A histidine sat near the middle of the site on this bacterial diguanylate cyclase, on a helical surface with acidic residues to one side, a hydrophobic patch to the other, and basic side chains around the rim.

The target sequence: MRGIVRILQSRMLKYNWVGFYMLDSSSPVLVLGPFEGAMTPHTRIPLNQGICGAAASTGKTVVVDDVSKDPRYLACSLETKSEIVVPLFASGRVVGELDIDSHFPAAFGQDDRDLVEHCAALVGKRLEAEMKKK

Our starting design, a 63-residue minibinder: LGAELRRFILESREIAERIRARNGHTPAAQRAIDAGIEVIEFLFGEELTPENRQILREIRNAQ

The predicted pose of the binder on its target:
């Protein structure tokens, strides 16, 4: 998972923070996993909070073109202007999410959504496959 | 997994075609396509058949 965040953050000029949150279903909360970019205080996010909570609870991608106008946004950085959050599925269940922040407003168009959703699906399939190896 | 990996690779081809259709052969389009292929290679590199690797190479180099 760390390699994925590095690839996306380094290749995509507007992807200023890339990270995974993993679902701890016992709480439930989203727990910060691997990331590239600035440190964030949001290491555990309840499913009823934030843009990440919305993506995990609905199982659908959330794209925010202007975080300053979205009351769900949990301020990680003053520099963040837009965000995309894509749920990760393994064995038909949400197991986490891929979260990307940009310092540019409306950074995530259809091309970005297509790319990030595909990456999330690949990660989900790899996770599912690793669970089956034993 | 092999059949599902082949499906993901063909989906990557479709995504690359859409990106190029919207943008042409720009550096930004190529960066997005390259990022997607690198993710596949990172996650599934040891499971890629020669056929699947050829498909990925063709996606990267399509004109």
């Amino acid at each position: 998972m760390r390699g994925i965040v590095r690839i996306l953050q380094s290749r995509m000029l507007k992807y200023n923070w890339v990270g995974f949150y993993m679902l701890d279903s016992s709480s439930p909360v989203l727990v910060l996993g691997p990331f590239e970019g600035a440190m964030t205080p949001h290491t555990r996010i309840p499913l009823n909070q934030g843009i990440c909570g919305a993506a995990a609870s609905t199982g659908k991608t959330v794209v925010v073109d202007d975080v300053s106008k979205d009351p769900r946004y949990l301020a990680c950085s003053l520099e963040t202007k837009s965000e995309i959050v894509v749920p990760l599925f393994a064995s038909g269940r949400v197991v986490g999410e891929l979260d990307i922040d940009s310092h540019f407003p409306a950074a995530f168009g259809q091309d970005d959504r297509d790319l990030v959703e595909h990456c999330a699906a690949l990660v989900g399939k790899r996770l599912e496959a690793e669970m089956k190896k034993k | 997994l092999g059949a599902e990996l082949r499906r993901f690779i063909l989906e990557s081809r479709e995504i690359a075609e859409r990106i190029r259709a919207r943008n042409g052969h720009t550096p930004a389009a190529q960066r997005a396509i390259d990022a997607g292929i690198e993710v596949i290679e990172f996650l599934f590199g040891e499971e890629l058949t020669p056929e699947n690797r050829q498909i990925l190479r063709e996606i990267r180099n399509a004109q």

The binder's first helix ran across that histidine, H118, reaching from the target's K125 to its D111 and D114. The second covered the target's I4, I7 and L122, between R11 and R126. A script chose the binder substitutions, always building on the current lead. Structures and binding changes alike came from a model's computed view of each interface, and nothing was measured.

## Candidate 1

We began with R18->P/F44->Y, and the predicted effect was negative. Proline removed a salt bridge to target D114 and may have strained the first helix. Tyrosine hydrogen-bonded to the target backbone at L122 and R126, but no longer lay against K125.

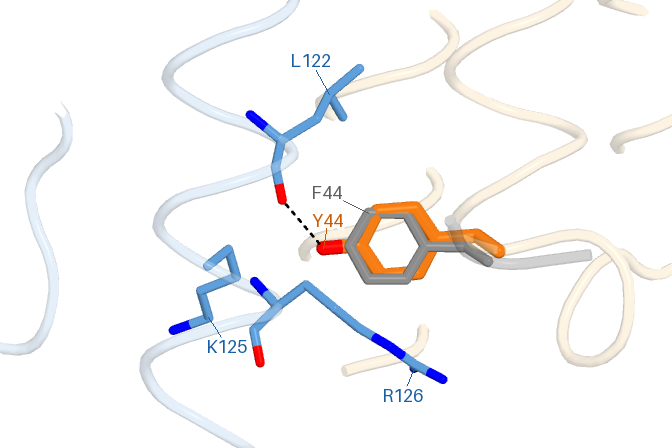
F44->Y beside target L122, K125 and R126, with the old side chain gray, the new one orange and target residues blue. The close-ups each come from a single predicted structure, whose polar contacts are dashed; the text follows the consensus of the predictions, so the two can differ.

## Candidate 2

With R22->K/A35->H/F42->L, predicted affinity decreased sharply. Binder R22 had paired with target D111 and D114, A35 had rested on target R11, and F42 had covered target G3, I4 and I7. The variant could not be placed reliably, so the cause stayed unclear.

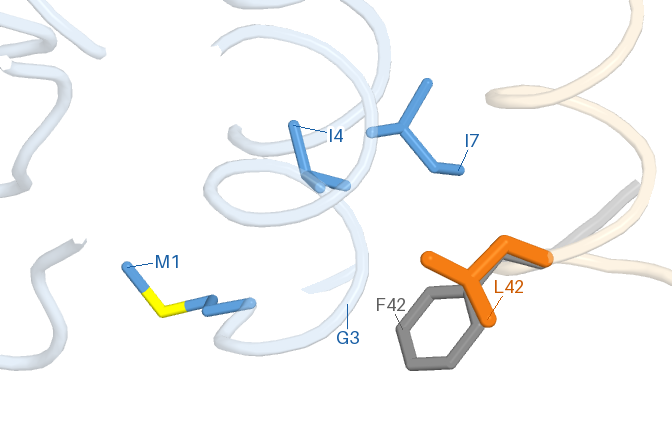
F42->L beside target G3, I4 and I7.

## Candidate 3

S12->F was predicted to improve binding, and it became the current lead. Serine had hydrogen-bonded to target H118. Phenylalanine lay against the histidine instead, and binder I40 now touched it too. Covering that ring was apparently worth more than the polar bond.

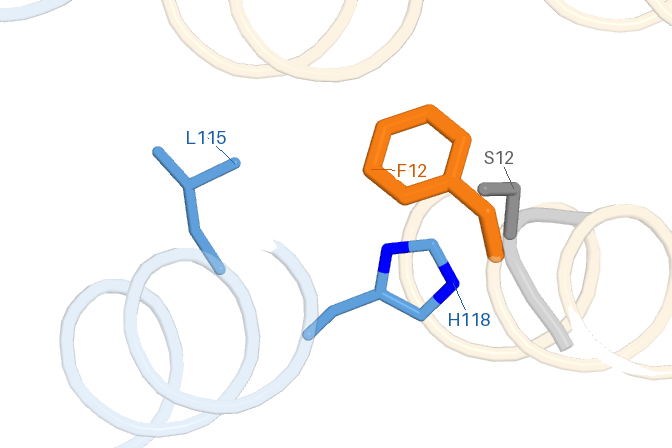
S12->F beside target L115 and H118.

## Candidate 4

For I15->D/F44->Q, the predicted effect was strongly negative, and no dependable complex emerged. Binder I15 had touched target D114 and H118, while F44 had covered target L122, K125 and R126. Both nonpolar side chains turned polar, and the new aspartate may also have repelled target D114.

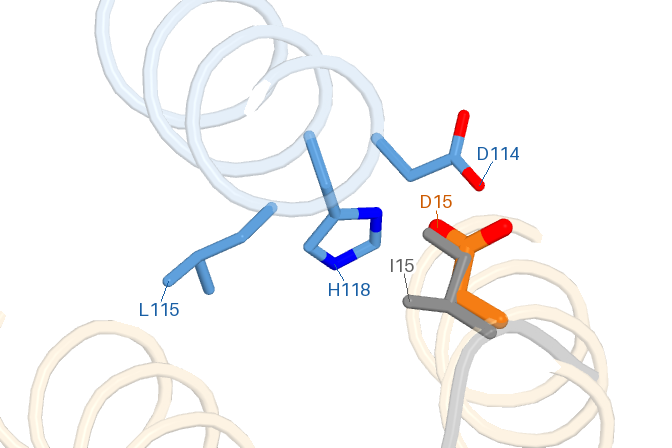
I15->D beside target D114, L115 and H118.

## Candidate 5

A35->Y/E38->I/E47->Q was predicted to impair binding severely. Tyrosine extended its reach to target I7 and L8, but replacing the glutamates removed salt bridges to target R11 and R126. Binder R31, A32 and D34 also lost packing along target R11 to L13, perhaps pushed away by the bulky ring.

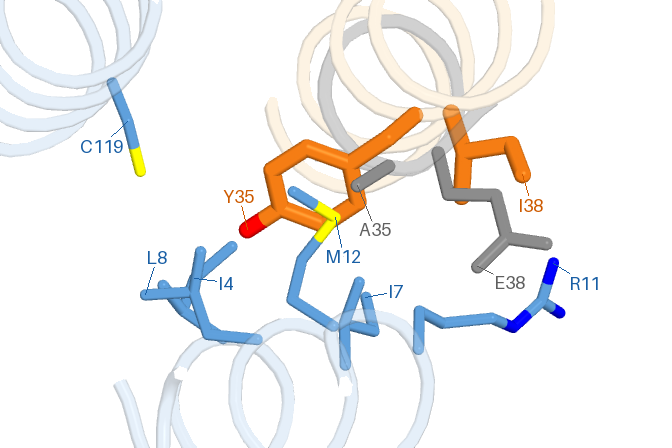
A35->Y/E38->I beside target I7, L8, R11 and M12.

## Candidate 6

Next came G36->I/F44->E, and predicted affinity decreased. Isoleucine reached target L115 and C119, where glycine had only grazed L115. Glutamate formed a salt bridge with target R126 but gave up phenylalanine's broad contact around L122, plausibly the greater loss. Binder D34 also lost its salt bridge to target R11.

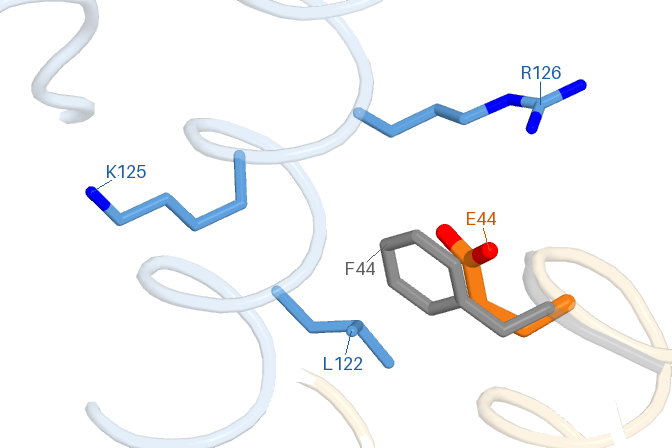
F44->E beside target L122, K125 and R126.

## Candidate 7

E38->D left predicted affinity essentially unchanged and was not kept. The shorter acid stopped lying along target R11, yet retained the salt bridge to it and the contact with target I7. Either length seemed able to deliver the charge.

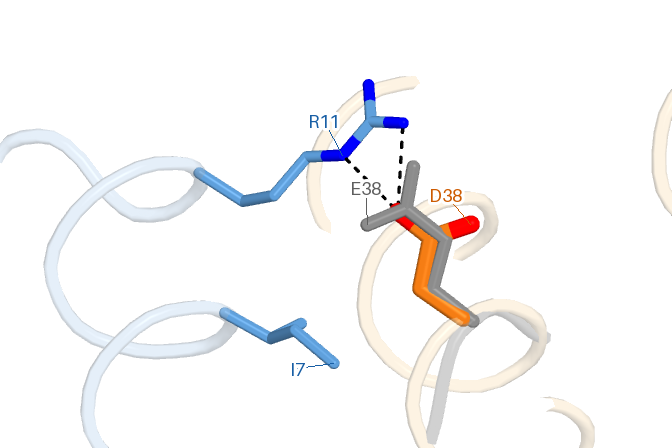
E38->D beside target I7 and R11.

## Candidate 8

The predicted effect of E11->Q was neutral, so the current lead stood. Glutamate and glutamine each only brushed target H118, which suggested that this first-helix charge contributed little.

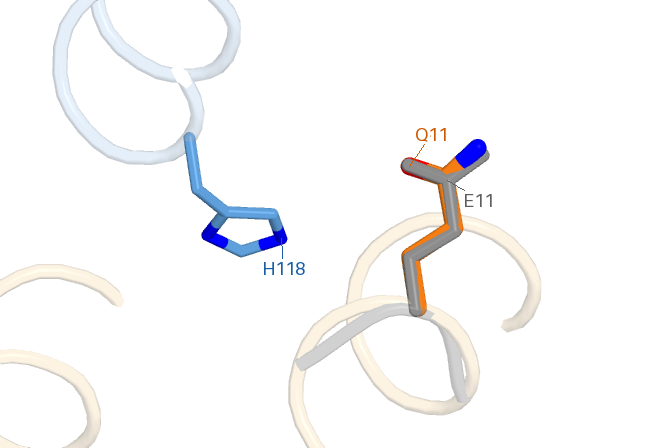
E11->Q beside target H118.

## Candidate 9

F12->A/G36->L was predicted to leave binding about the same, and was set aside. Alanine nearly lost touch with target H118, and binder I40 stopped resting on it, but leucine reached from the second helix onto target L115 and H118. One way of covering the histidine may have compensated for another.

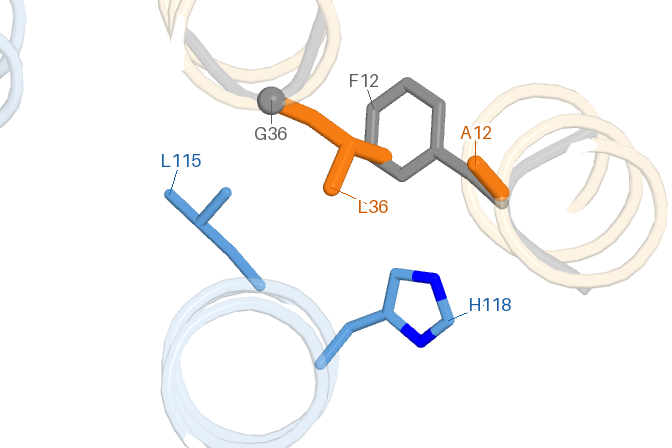
F12->A/G36->L beside target L115 and H118.

## Candidate 10

With L1->K/F42->E, predicted affinity increased, and both substitutions entered the current lead. Lysine gave up leucine's contact with target K125, while glutamate sat against target G3, I4 and I7, just as phenylalanine had. These contacts did not explain the gain, and neither substitution was tested alone.

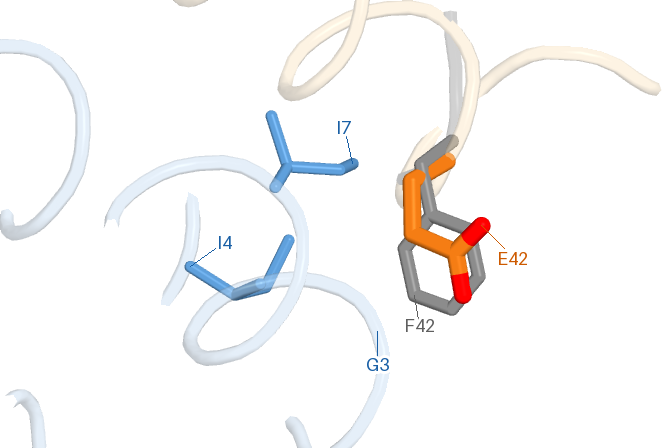
F42->E beside target G3, I4 and I7.

## Candidate 11

E38->D/L43->K had a strongly negative predicted effect, leaving the binder's position uncertain. Binder L43 had nestled among target I4, L122, V123 and R126. Since E38->D alone had been neutral, the likelier cause was lysine, bringing positive charge into a greasy pocket beside an arginine.

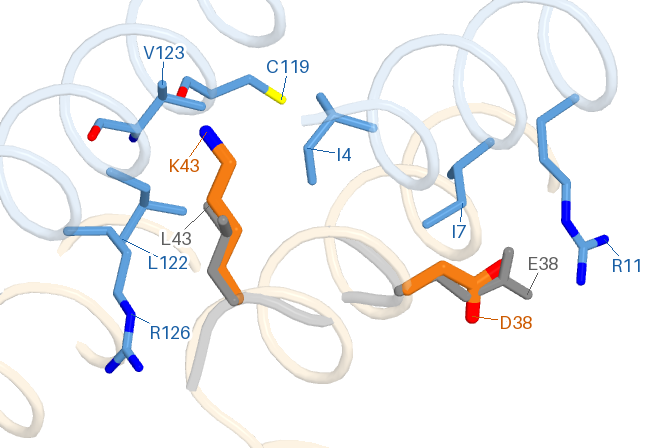
E38->D/L43->K laid onto the earlier design's pose, beside target I4, R11, L122, V123 and R126.

## Candidate 12

F12->A/I40->V/L43->A was predicted to impair binding. Binder A12 only skimmed target H118, and V40 shifted from that histidine to target L122. Binder A43 made a backbone hydrogen bond to target R126 but vacated leucine's pocket. Together, the smaller side chains probably buried too little surface, despite new contacts elsewhere.

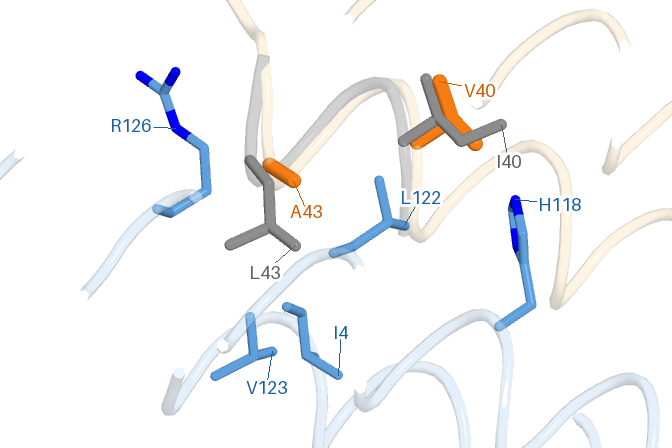
I40->V/L43->A beside target I4, H118, L122, V123 and R126.

## Candidate 13

E11->Q returned on the newer lead, and predicted affinity held roughly steady. Once again, neither side chain did more than graze target H118, and the glutamate stayed.

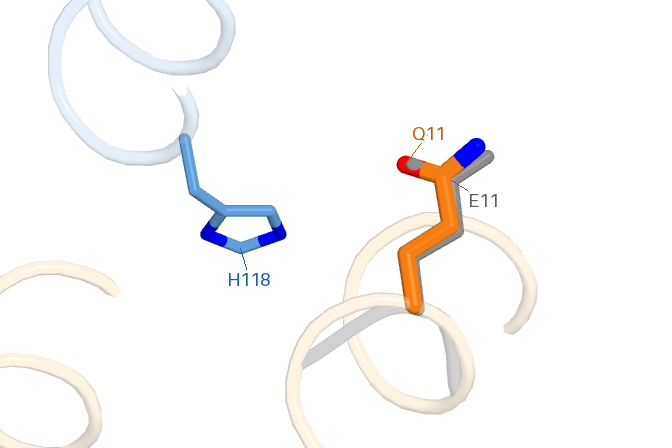
E11->Q next to target H118.

## Candidate 14

After R31->Y/G36->W/E42->T, predicted affinity decreased steeply. Unlike glycine, tryptophan reached target L8, Y15, V116 and C119 and hydrogen-bonded to the L115 backbone. But tyrosine lost arginine's contact with target L13, and threonine withdrew from target G3 and I4, scarcely meeting I7. The large indole may have unseated the second helix, though its role was not isolated.

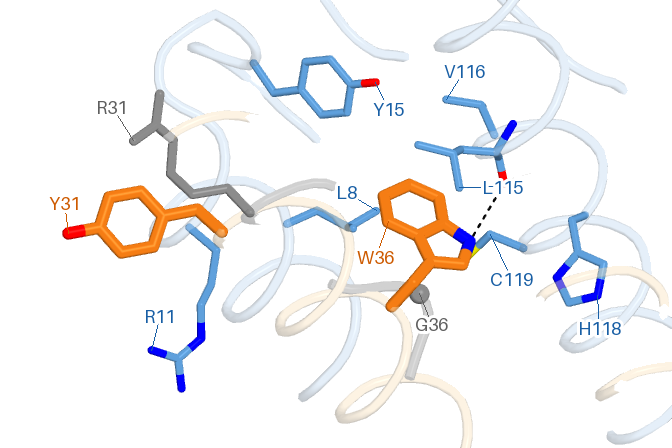
R31->Y/G36->W beside target L8, R11, Y15, L115 and C119.

## Candidate 15

For A32->M/E38->D/N52->D, the predicted effect was positive, and this became the current lead. Alanine had touched only target M12, whereas methionine also reached D111, D112 and L115. Binder D38 kept the salt bridge to target R11, and position 52, on the third helix, made no lasting contact either way. Methionine's reach offered a plausible explanation, but the gain belonged to the set.

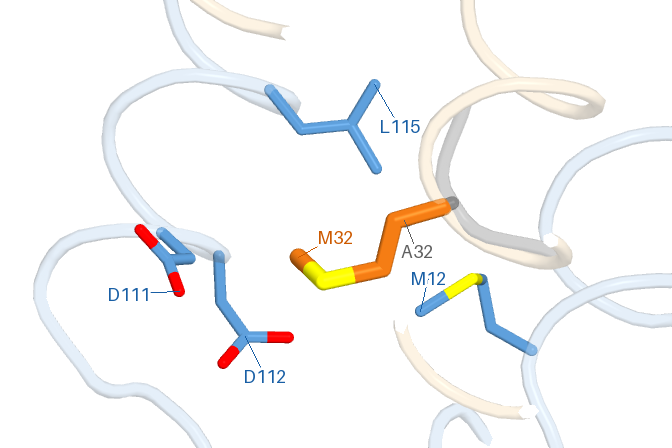
A32->M beside target M12, D111, D112 and L115.

## Candidate 16

F8->Y/I15->L/D38->E was predicted to impair binding. Tyrosine kept the backbone hydrogen bond to target H118 but lost contact with A121, and leucine stayed on target D114 while leaving H118. Glutamate preserved the salt bridge to target R11, so suspicion fell on a poorer fit along the first helix.

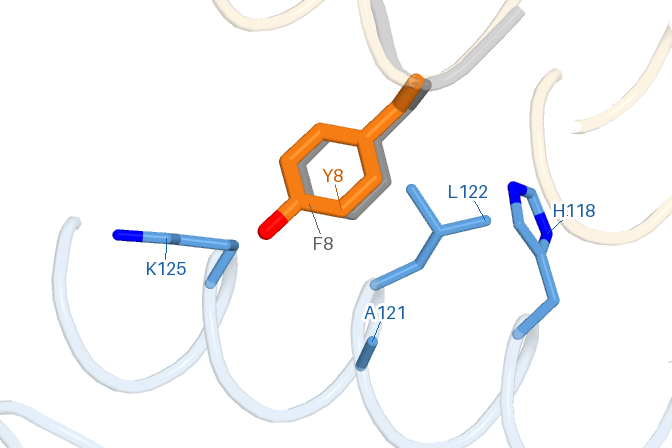
F8->Y beside target H118, A121, L122 and K125.

## What the predictions favored

Candidate 15 was the best design overall. It carried L1->K/S12->F/A32->M/E38->D/F42->E/N52->D, with a confidently modelled interface and predicted binding far better than at the start.

Its sequence: KGAELRRFILEFREIAERIRARNGHTPAAQRMIDAGIDVIEELFGEELTPEDRQILREIRNAQ

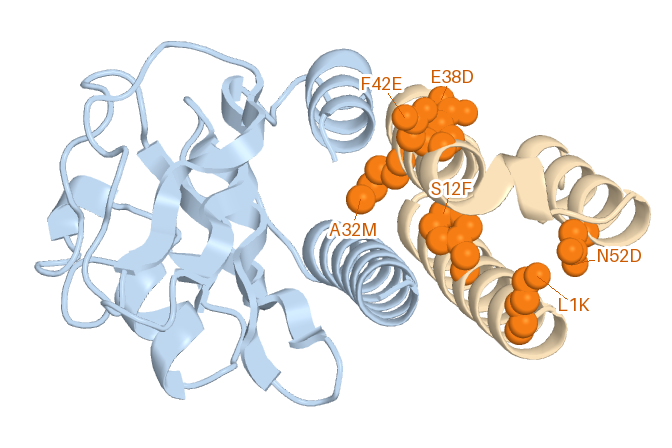
The final complex, with the target pale blue, the binder pale orange and side chains that differ from the start as orange spheres.

So what did this target want? The predictions favored nonpolar cover over target H118, supplied by binder F12, I15 and I40, and large hydrophobic side chains around target L122, supplied by binder F8, L43 and F44. The best design also stretched a methionine from position 32 toward target L115.

Around that core, the favored designs kept complementary charges: binder R18 and R22 facing target D114 and D111, and acids at binder positions 34 and 38 facing target R11. Position 38 accepted either acid, position 42 accommodated glutamate, and position 11 did not need its charge.

The predictions argued against polar or charged replacements at binder positions 15, 43 and 44, proline within the first helix, shrinking several core side chains together, and bulky rings at 35 or 36, although each warning came from combined substitutions. They favored extending nonpolar coverage while leaving the hydrophobic core and its flanking charge pairs in place.